Client: What are we starting from, and how does it sit?

The target is an NAD-dependent epimerase/dehydratase domain-containing protein from Actinomycetota, possibly just one domain: MGDAVPHVLIVGAGDTGLTLATMLSSAGLPVSTLNRSGRSIDAATALVGDLADSASLVGLPSADVVVFTTAPPSRDDEGYRTAYLDGPQRLLDALPSEPTRAVLTSTTGVYGADDGRWVTATTPPDPSRSTATIVIEGEAALSHRVPTTVVRSAGIWRHPRDARPLDESRAS

The starting nanobody is: QVQLQESGGGLVQAGGSLRLSCAASGNEGDVLEIGWYRQAPGKEREFVAAIFWVLLIFYADSVKGRFTISRDNAKNTVYLQMNSLKPEDTAVYYCASLDKMYWGQGTQVTVSS

Folding the sequences together gives this model.
């Protein structure tokens, strides 16, 4: 009977990542979580590591799918590079083998709004535009390396109004 | 709560195709995480495929390349397109809301040689 199912590695400690870990585990998929604190759920294998520090990324299991749900550790270029560009690359370098695909959760920060509100054509620009460039660069770099799905802000929230992708400008 | 209704099962010859539907009602716009499972007589229910969020899709190894899960948000419906069916695909197929693990009633798929 033993039909194999993909192993999913979820990177990040936030509510988005742990909610996904819960649902995947409930669905019958093996799940590991990786974050600085070791925060996890009972059904998942909790791993500790820091995307800012390659030396901390040791002993990682192979994974078929890697889901990056990390928030920037600081709200500057260095923090955004860790979450979206350099950090994911460090993680993939540390894995025993390349995953078959990756998922990158991308915030509304590319539109200048990162507080969870809907982004519209009249939303004022966020002054941190270099971080938006870093997010876009990170999406491209990851996609070049491995088949990658990018999930933008509205599609990853568990609130009904946040379930829609941003390119559908409808609030629920 | 969410109510799930499977349809599209039936009898098909090996090599044939069927499309299952999982229609959701109750929690409008809230069916983002749907899984398909199957249970053959005398066996445990097993994972077939799941779709999370917009496009996060997973398949069991035995169905990769033959089955495709998809979603029509306007109809609040998730589909399982099953191609190149084999007798070992014979089972009752269930959809489930993965958020709260609510199950549908199931639809029988029988693949004859």
């Amino acid at each position: 009977m033993g039909d194999a199912v993909p192993h999913v590695l979820i990177v990040g400690a936030g509510d988005t990542g742990l909610t996904l870990a819960t649902m995947l585990s409930s669905a019958g998929l093996p799940v590991s979580t990786l974050n600085r604190s070791g925060r996890s759920i009972d059904a998942a294998t909790a791993l500790v590591g820091d995307l800012a520090d390659s030396a901390s990324l040791v002993g990682l299991p192979s994974a078929d799918v890697v889901v990056f749900t990390t928030a920037p550790p600081s709200r500057d270029d260095e923090g955004y590079r860790t979450a979206y560009l350099d950090g994911p690359q460090r993680l993939l370098d540390a894995l025993p083998s390349e995953p078959t695909r990756a998922v990158l959760t991308s915030t509304t920060g590319v539109y200048g709004a990162d507080d969870g509100r809907w982004v519209t054509a009249t939303t004022p620009p966020d002054p941190s535009r270099s971080t938006a460039t870093i997010v876009i660069e990170g999406e491209a770099a990851l996609s070049h390396r491995v088949p990658t799905t990018v999930v933008r802000s509205a599609g990853i929230w568990r609130h009904p109004r946040d379930a829609r992708p941003l390119d559908e400008s409808r609030a629920s | 709560q969410v109510q799930l209704q499977e349809s599209g099962g039936g009898l098909v010859q090996a090599g044939g195709s069927l499309r299952l539907s999982c229609a959701a009602s109750g929690n409008e716009g809230d069916v983002l995480e749907i899984g398909w499972y199957r249970q053959a007589p005398g066996k445990e229910r097993e994972f077939v495929a799941a779709i999370f969020w917009v496009l996060l899709i997973f398949y069991a190894d035995s169905v990769k390349g033959r089955f495709t899960i998809s979603r029509d948000n306007a109809k609040n419906t998730v589909y399982l397109q099953m191609n190149s069916l084999k007798p070992e695909d014979t089972a009752v197929y269930y959809c489930a809301s993965l958020d709260k693990m609510y199950w549908g009633q199931g639809t029988q798929v029988t693949v004859s040689s």

Consultant: All structures and binding effects here come from evaluating computer-generated interfaces, not from measurement. Numbering runs sequentially along each chain.

The binder's CDR2 lies across the target's helical Leu20, Met23 and Leu24 and nearby strands. CDR3 touches target Ser26 and Ala27, while the framework meets Ala27, Leu29 and the N-terminal loop. This design is our initial reference, and each mutant is built on and compared with the best so far.

Client: What about leucine in place of Tyr59, with glutamine in place of Met101?

Consultant: Tyr59 in CDR2 grazes target Pro6, and Met101 in CDR3 rests on target Ser26. The pair is expected to reduce affinity. Leu59 still grazes Pro6, Gln101 finds no steady partner, and binder Phe58 loses Pro6 as the pose shifts. The lost packing may explain it, but either replacement could be responsible.

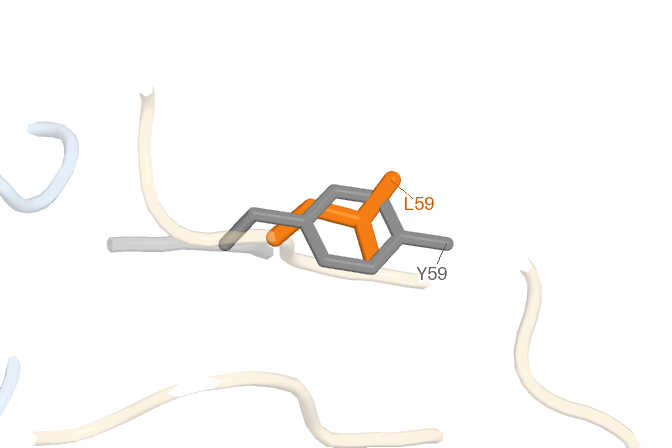
Leucine in place of Tyr59, old side chain gray and new orange, with no target residue (blue in other close-ups) near enough to draw. Here and below, any dashes link polar atoms that lie close in one sampled model; the text follows the consensus of the predictions, so the two can differ.

Client: Leucine in place of Phe58?

Consultant: This CDR2 ring sits among target Pro6, Val8, Leu24, Leu29 and Val65. Predicted binding is essentially unchanged, so the reference stays. Leucine keeps only Pro6 and Leu29; binder Leu55 gains target Val151, while binder Trp53 loses target Thr16. A smaller hydrophobe seems tolerable, perhaps because the pose adjusts.

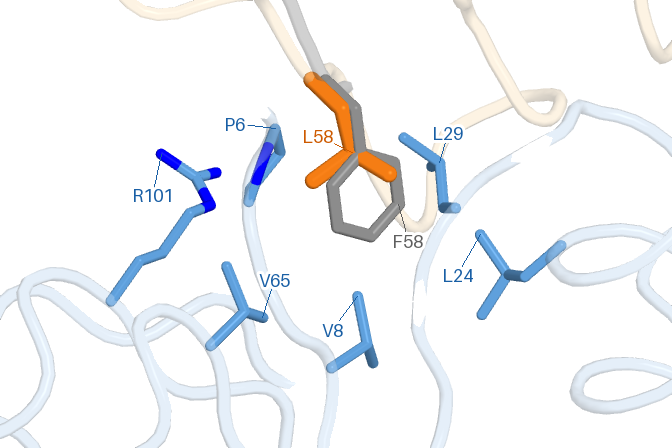
Leucine in place of Phe58, with target Pro6, Val8, Leu24, Leu29 and Val65.

Client: Serine in place of Phe52?

Consultant: Phe52, also in CDR2, covers target Leu20, Met23 and Leu24. The predicted effect is strongly negative. No reliable pose emerges, probably because a small polar group covers this greasy helix face poorly.

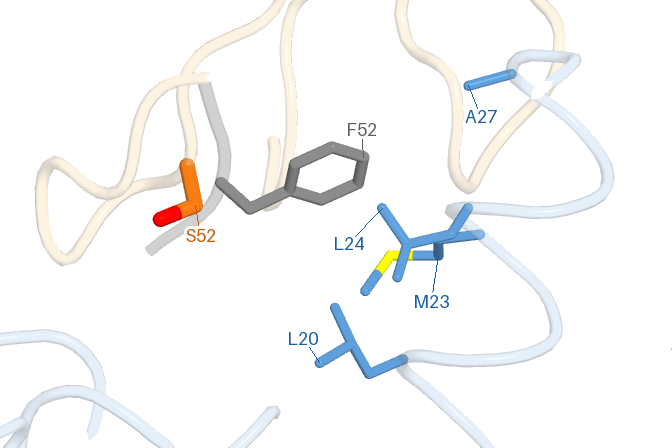
Serine in place of Phe52, overlaid on the reference pose, with target Leu20, Met23, Leu24 and Ala27.

Client: Tyrosine in place of Phe58?

Consultant: That is the ring nestled between target Val8, Leu24, Val65 and their neighbors. The replacement is predicted to be highly deleterious, leaving no dependable pose. Tyrosine adds only a hydroxyl, which may be crowded or lack a hydrogen-bond partner in this nonpolar pocket.

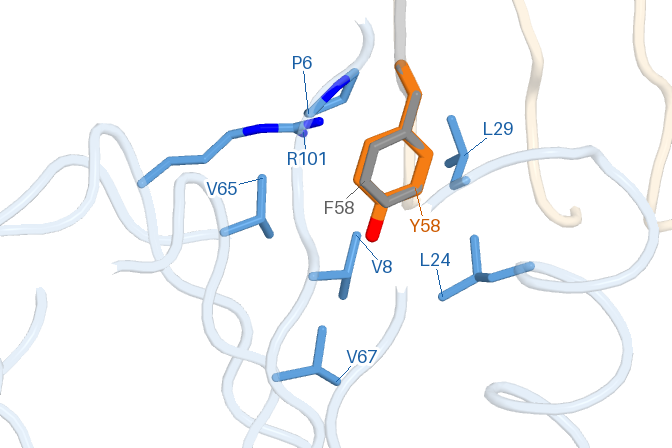
Tyrosine in place of Phe58, overlaid on the reference pose, with target Val8, Leu24, Val65 and Val67.

Client: Tyrosine in place of Phe52, plus asparagine in place of Leu56?

Consultant: Both CDR2 residues touch target Leu20, and Phe52 also reaches Met23 and Leu24. Predicted binding is sharply reduced, and the binder cannot be placed with confidence. Both replacements bring polar groups to a hydrophobic surface, a plausible cause, though their effects cannot be separated.

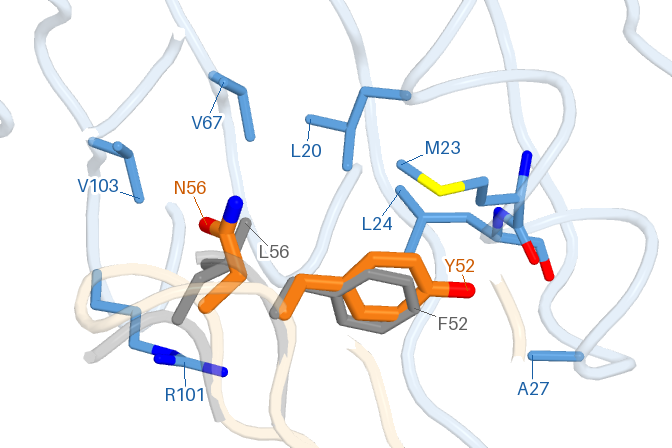
Tyrosine in place of Phe52 and asparagine in place of Leu56, overlaid on the reference pose, with target Leu20, Met23, Leu24 and Val103.

Client: Tyrosine in place of Asp30, and asparagine in place of Leu98?

Consultant: Asp30 in CDR1 has no steady target contact; Leu98 in CDR3 leans on target Ala27. This mutant is expected to hurt badly. It has no trustworthy pose. Losing nonpolar contact with Ala27 may be why, but the tyrosine could contribute.

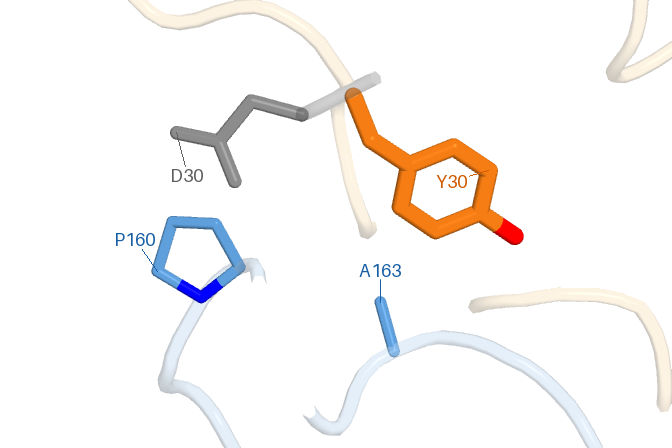
Tyrosine in place of Asp30, overlaid on the reference pose, with target Pro160 and Ala163.

Client: Valine in place of Phe52, with arginine in place of Lys100?

Consultant: Phe52 spans target Leu20, Met23 and Leu24, whereas Lys100 in CDR3 holds nothing steadily. Together they are expected to enhance affinity, and this becomes the reference. Val52 touches only Leu24, and Arg100 lies near the like-charged target Arg158. In the shifted pose, binder Phe47 gains target Ala27 and binder Trp53 loses target Ile156. A compact hydrophobe may seat better, but the contacts do not clearly explain the gain, and neither replacement can take sole credit.

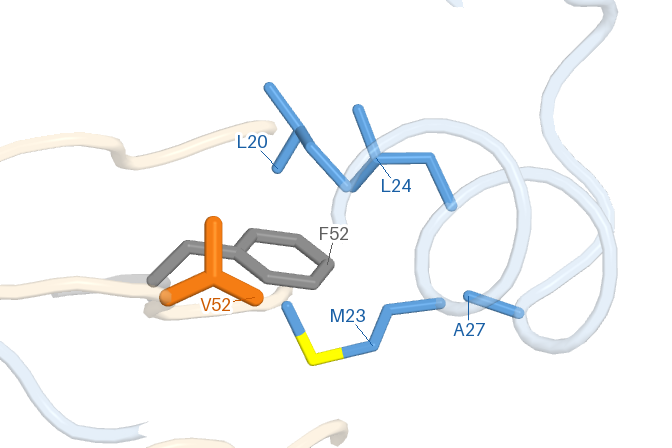
Valine in place of Phe52, with target Leu20, Met23, Leu24 and Ala27.

Client: Asparagine in place of both Leu32 and Arg100?

Consultant: Leu32 in CDR1 has no stable partner, and Arg100 sits near target Arg158. The combination is predicted to be neutral and is not kept. Asn32 meets Arg158, Asn100 makes no steady contact, and binder Trp53 picks up target Trp118. Relieving the like-charge pairing brings no evident net benefit here.

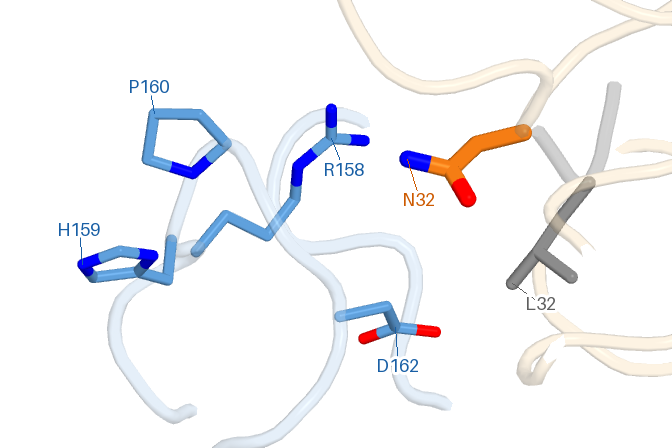
Asparagine in place of Leu32, with target Arg158, His159, Pro160 and Asp162.

Client: Isoleucine in place of Trp53?

Consultant: This CDR2 tryptophan contacts target Thr16, Leu20, Val67 and Thr105. Predicted binding is reduced. Isoleucine keeps Leu20 but otherwise shifts to target Trp118 and Trp157. It is probably too small to bridge helix and strands as the broad ring does.

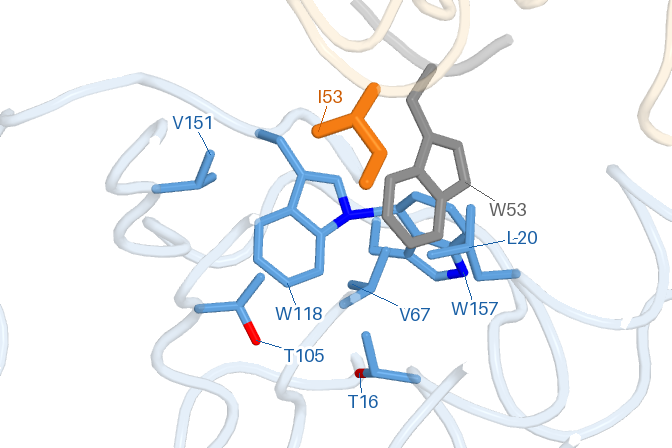
Isoleucine in place of Trp53, with target Thr16, Leu20, Thr105, Trp118 and Trp157.

Client: Tryptophan in place of Phe58?

Consultant: Phe58 still occupies the pocket of target Pro6, Val8, Leu24, Leu29 and Val65. The replacement is expected to reduce affinity greatly, with no credible pose. Considering leucine and tyrosine too, the pocket apparently accepts little beyond phenylalanine's size.

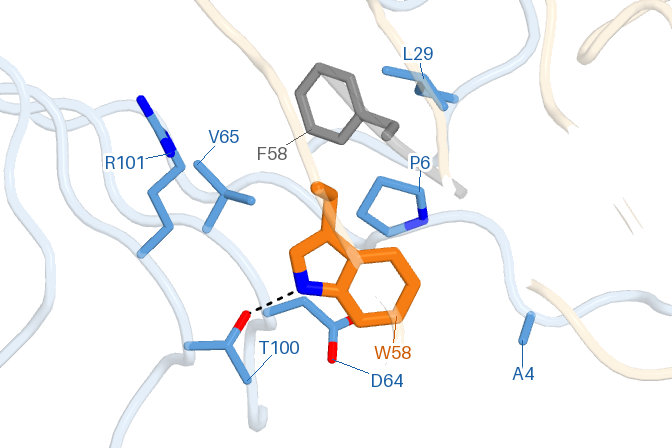
Tryptophan in place of Phe58, overlaid on the reference pose, with target Pro6, Leu29, Val65 and Arg101.

Client: Glutamate in place of Asp30?

Consultant: Asp30 has no lasting contact in the reference. The predicted effect is negligible, so aspartate stays. The pose shifts, but glutamate finds no partner either, and keeping the same charge presumably changes little.

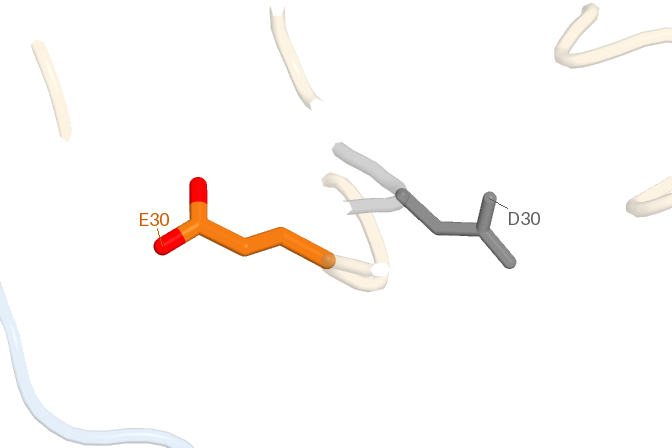
Glutamate in place of Asp30, with the old binder overlaid on the new pose and no target residue near enough to draw.

Client: Aspartate in place of Leu56, and glutamate in place of Leu98?

Consultant: They rest on target Leu20 and Ala27, respectively. This pair is predicted to be severely deleterious. No convincing pose remains. Burying charges against nonpolar residues is costly and is the likely reason, although either replacement might dominate.

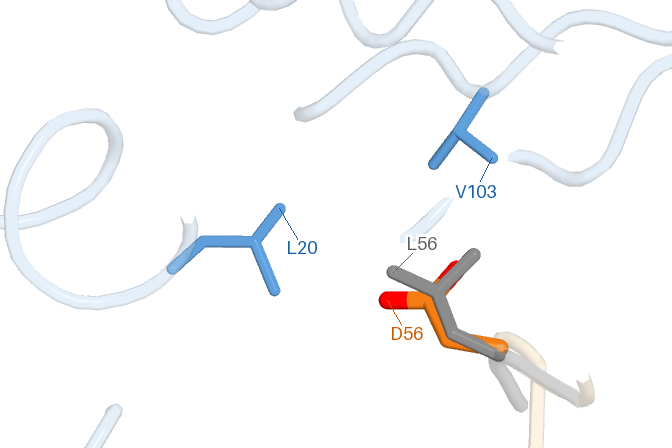
Aspartate in place of Leu56, overlaid on the reference pose, with target Leu20 and Val103.

Client: Valine in place of Leu55?

Consultant: Leu55 in CDR2 just brushes target Thr149 and Val151. Valine is expected to help and joins the reference. It brushes the same residues, but the pose moves: binder Met101 and Trp103 reach target Leu166, Trp103 also meets target Arg170, and binder Val52 loses target Leu24. The benefit may be indirect, with the shorter side chain letting the binder settle differently.

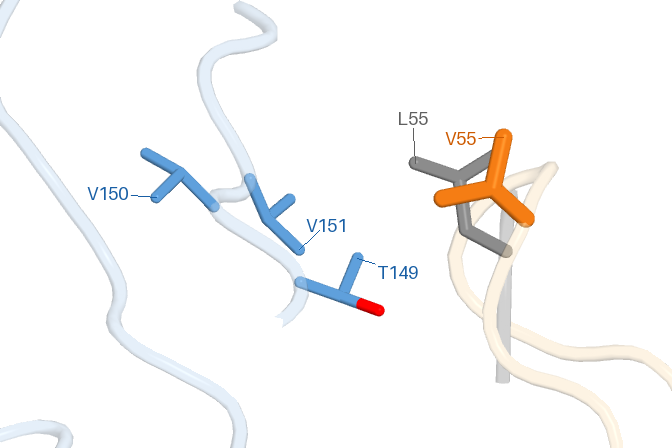
Valine in place of Leu55, with target Thr149, Val150 and Val151.

Client: Lysine in place of Trp53?

Consultant: The ring now lies against target Thr16, Leu20, Thr105 and Val151. The predicted effect is heavily negative. Lysine only skims target Thr19, Leu20 and Met23. Binder Val52 gains Met23, but the contacts with target Leu166 and Arg170 vanish. A thin, charged chain probably replaces the ring's surface even less well than isoleucine.

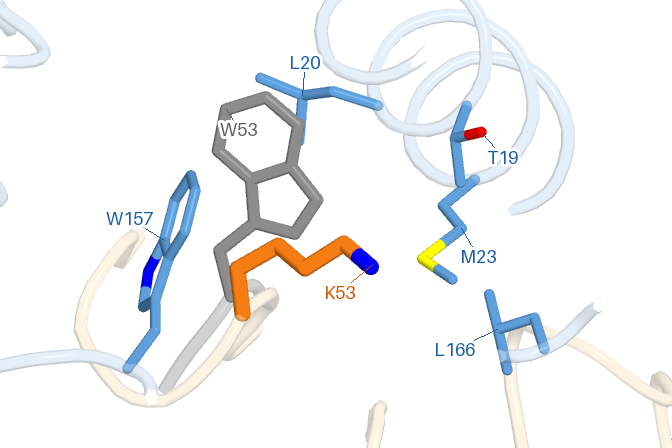
Lysine in place of Trp53, with the old binder overlaid on the new pose, near target Thr19, Leu20 and Met23.

Client: Valine in place of Leu98?

Consultant: Leu98 sits against target Ala27. Predicted binding is improved, making this the reference. Val98 touches target Met23 and Ala27 and forms a backbone-to-backbone hydrogen bond with Ala27. Binder Arg100 hydrogen-bonds to the backbone of target Ser26 and Ala27, and binder Val52 regains target Leu24, though the Leu166 and Arg170 contacts go. A shorter hydrophobe likely lets CDR3 approach the helix end more closely.

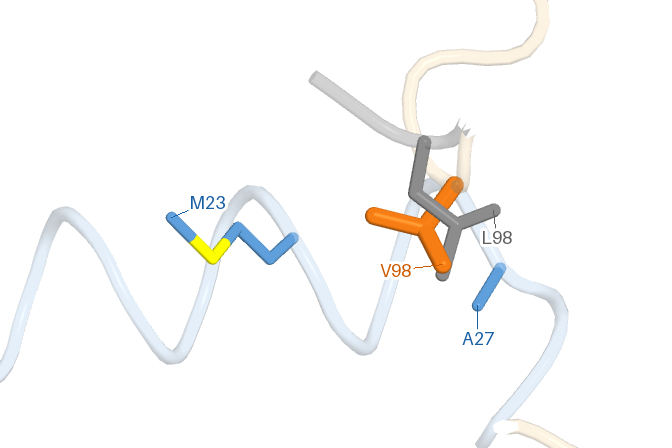
Valine in place of Leu98, with the old binder overlaid on the new pose, near target Met23 and Ala27.

Client: Which design comes out best overall?

Consultant: That one, carrying Val52, Val55, Val98 and Arg100. Its predicted binding is greatly improved over the start, and its confidently modelled interface includes a salt bridge from binder Asp30 to target Arg164.

Its sequence is: QVQLQESGGGLVQAGGSLRLSCAASGNEGDVLEIGWYRQAPGKEREFVAAIVWVVLIFYADSVKGRFTISRDNAKNTVYLQMNSLKPEDTAVYYCASVDRMYWGQGTQVTVSS

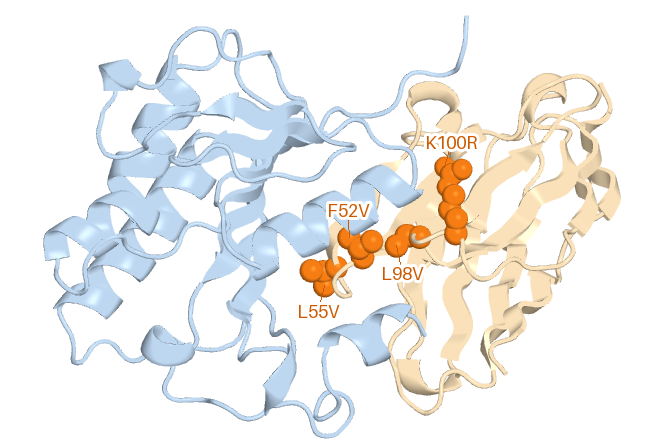
The final complex, target pale blue and binder pale orange, with side chains that differ from the start as orange spheres.

Client: So what does this target want from a binder?

Consultant: The predictions favor well-sized hydrophobic side chains. On the binder, that means tryptophan at 53 against target Thr16, Leu20 and Thr105, and phenylalanine or leucine at 58 in the pocket by target Pro6 and Leu29. Compact valines suit 55, 98 and apparently 52, which changed alongside Arg100. Leu56 is best left covering target Leu20.

Hydrogen bonds line the edges: binder Tyr37, Val98 and Arg100 to target Ala27, binder Ile57 to target Arg101, and binder Asp61 and Ser62 to the target's N-terminal loop.

The predictions argue against larger rings at 58, isoleucine or lysine at 53, and serine at 52. Polar or charged residues at 56 and 98 also look unfavorable, though that evidence comes only from paired replacements.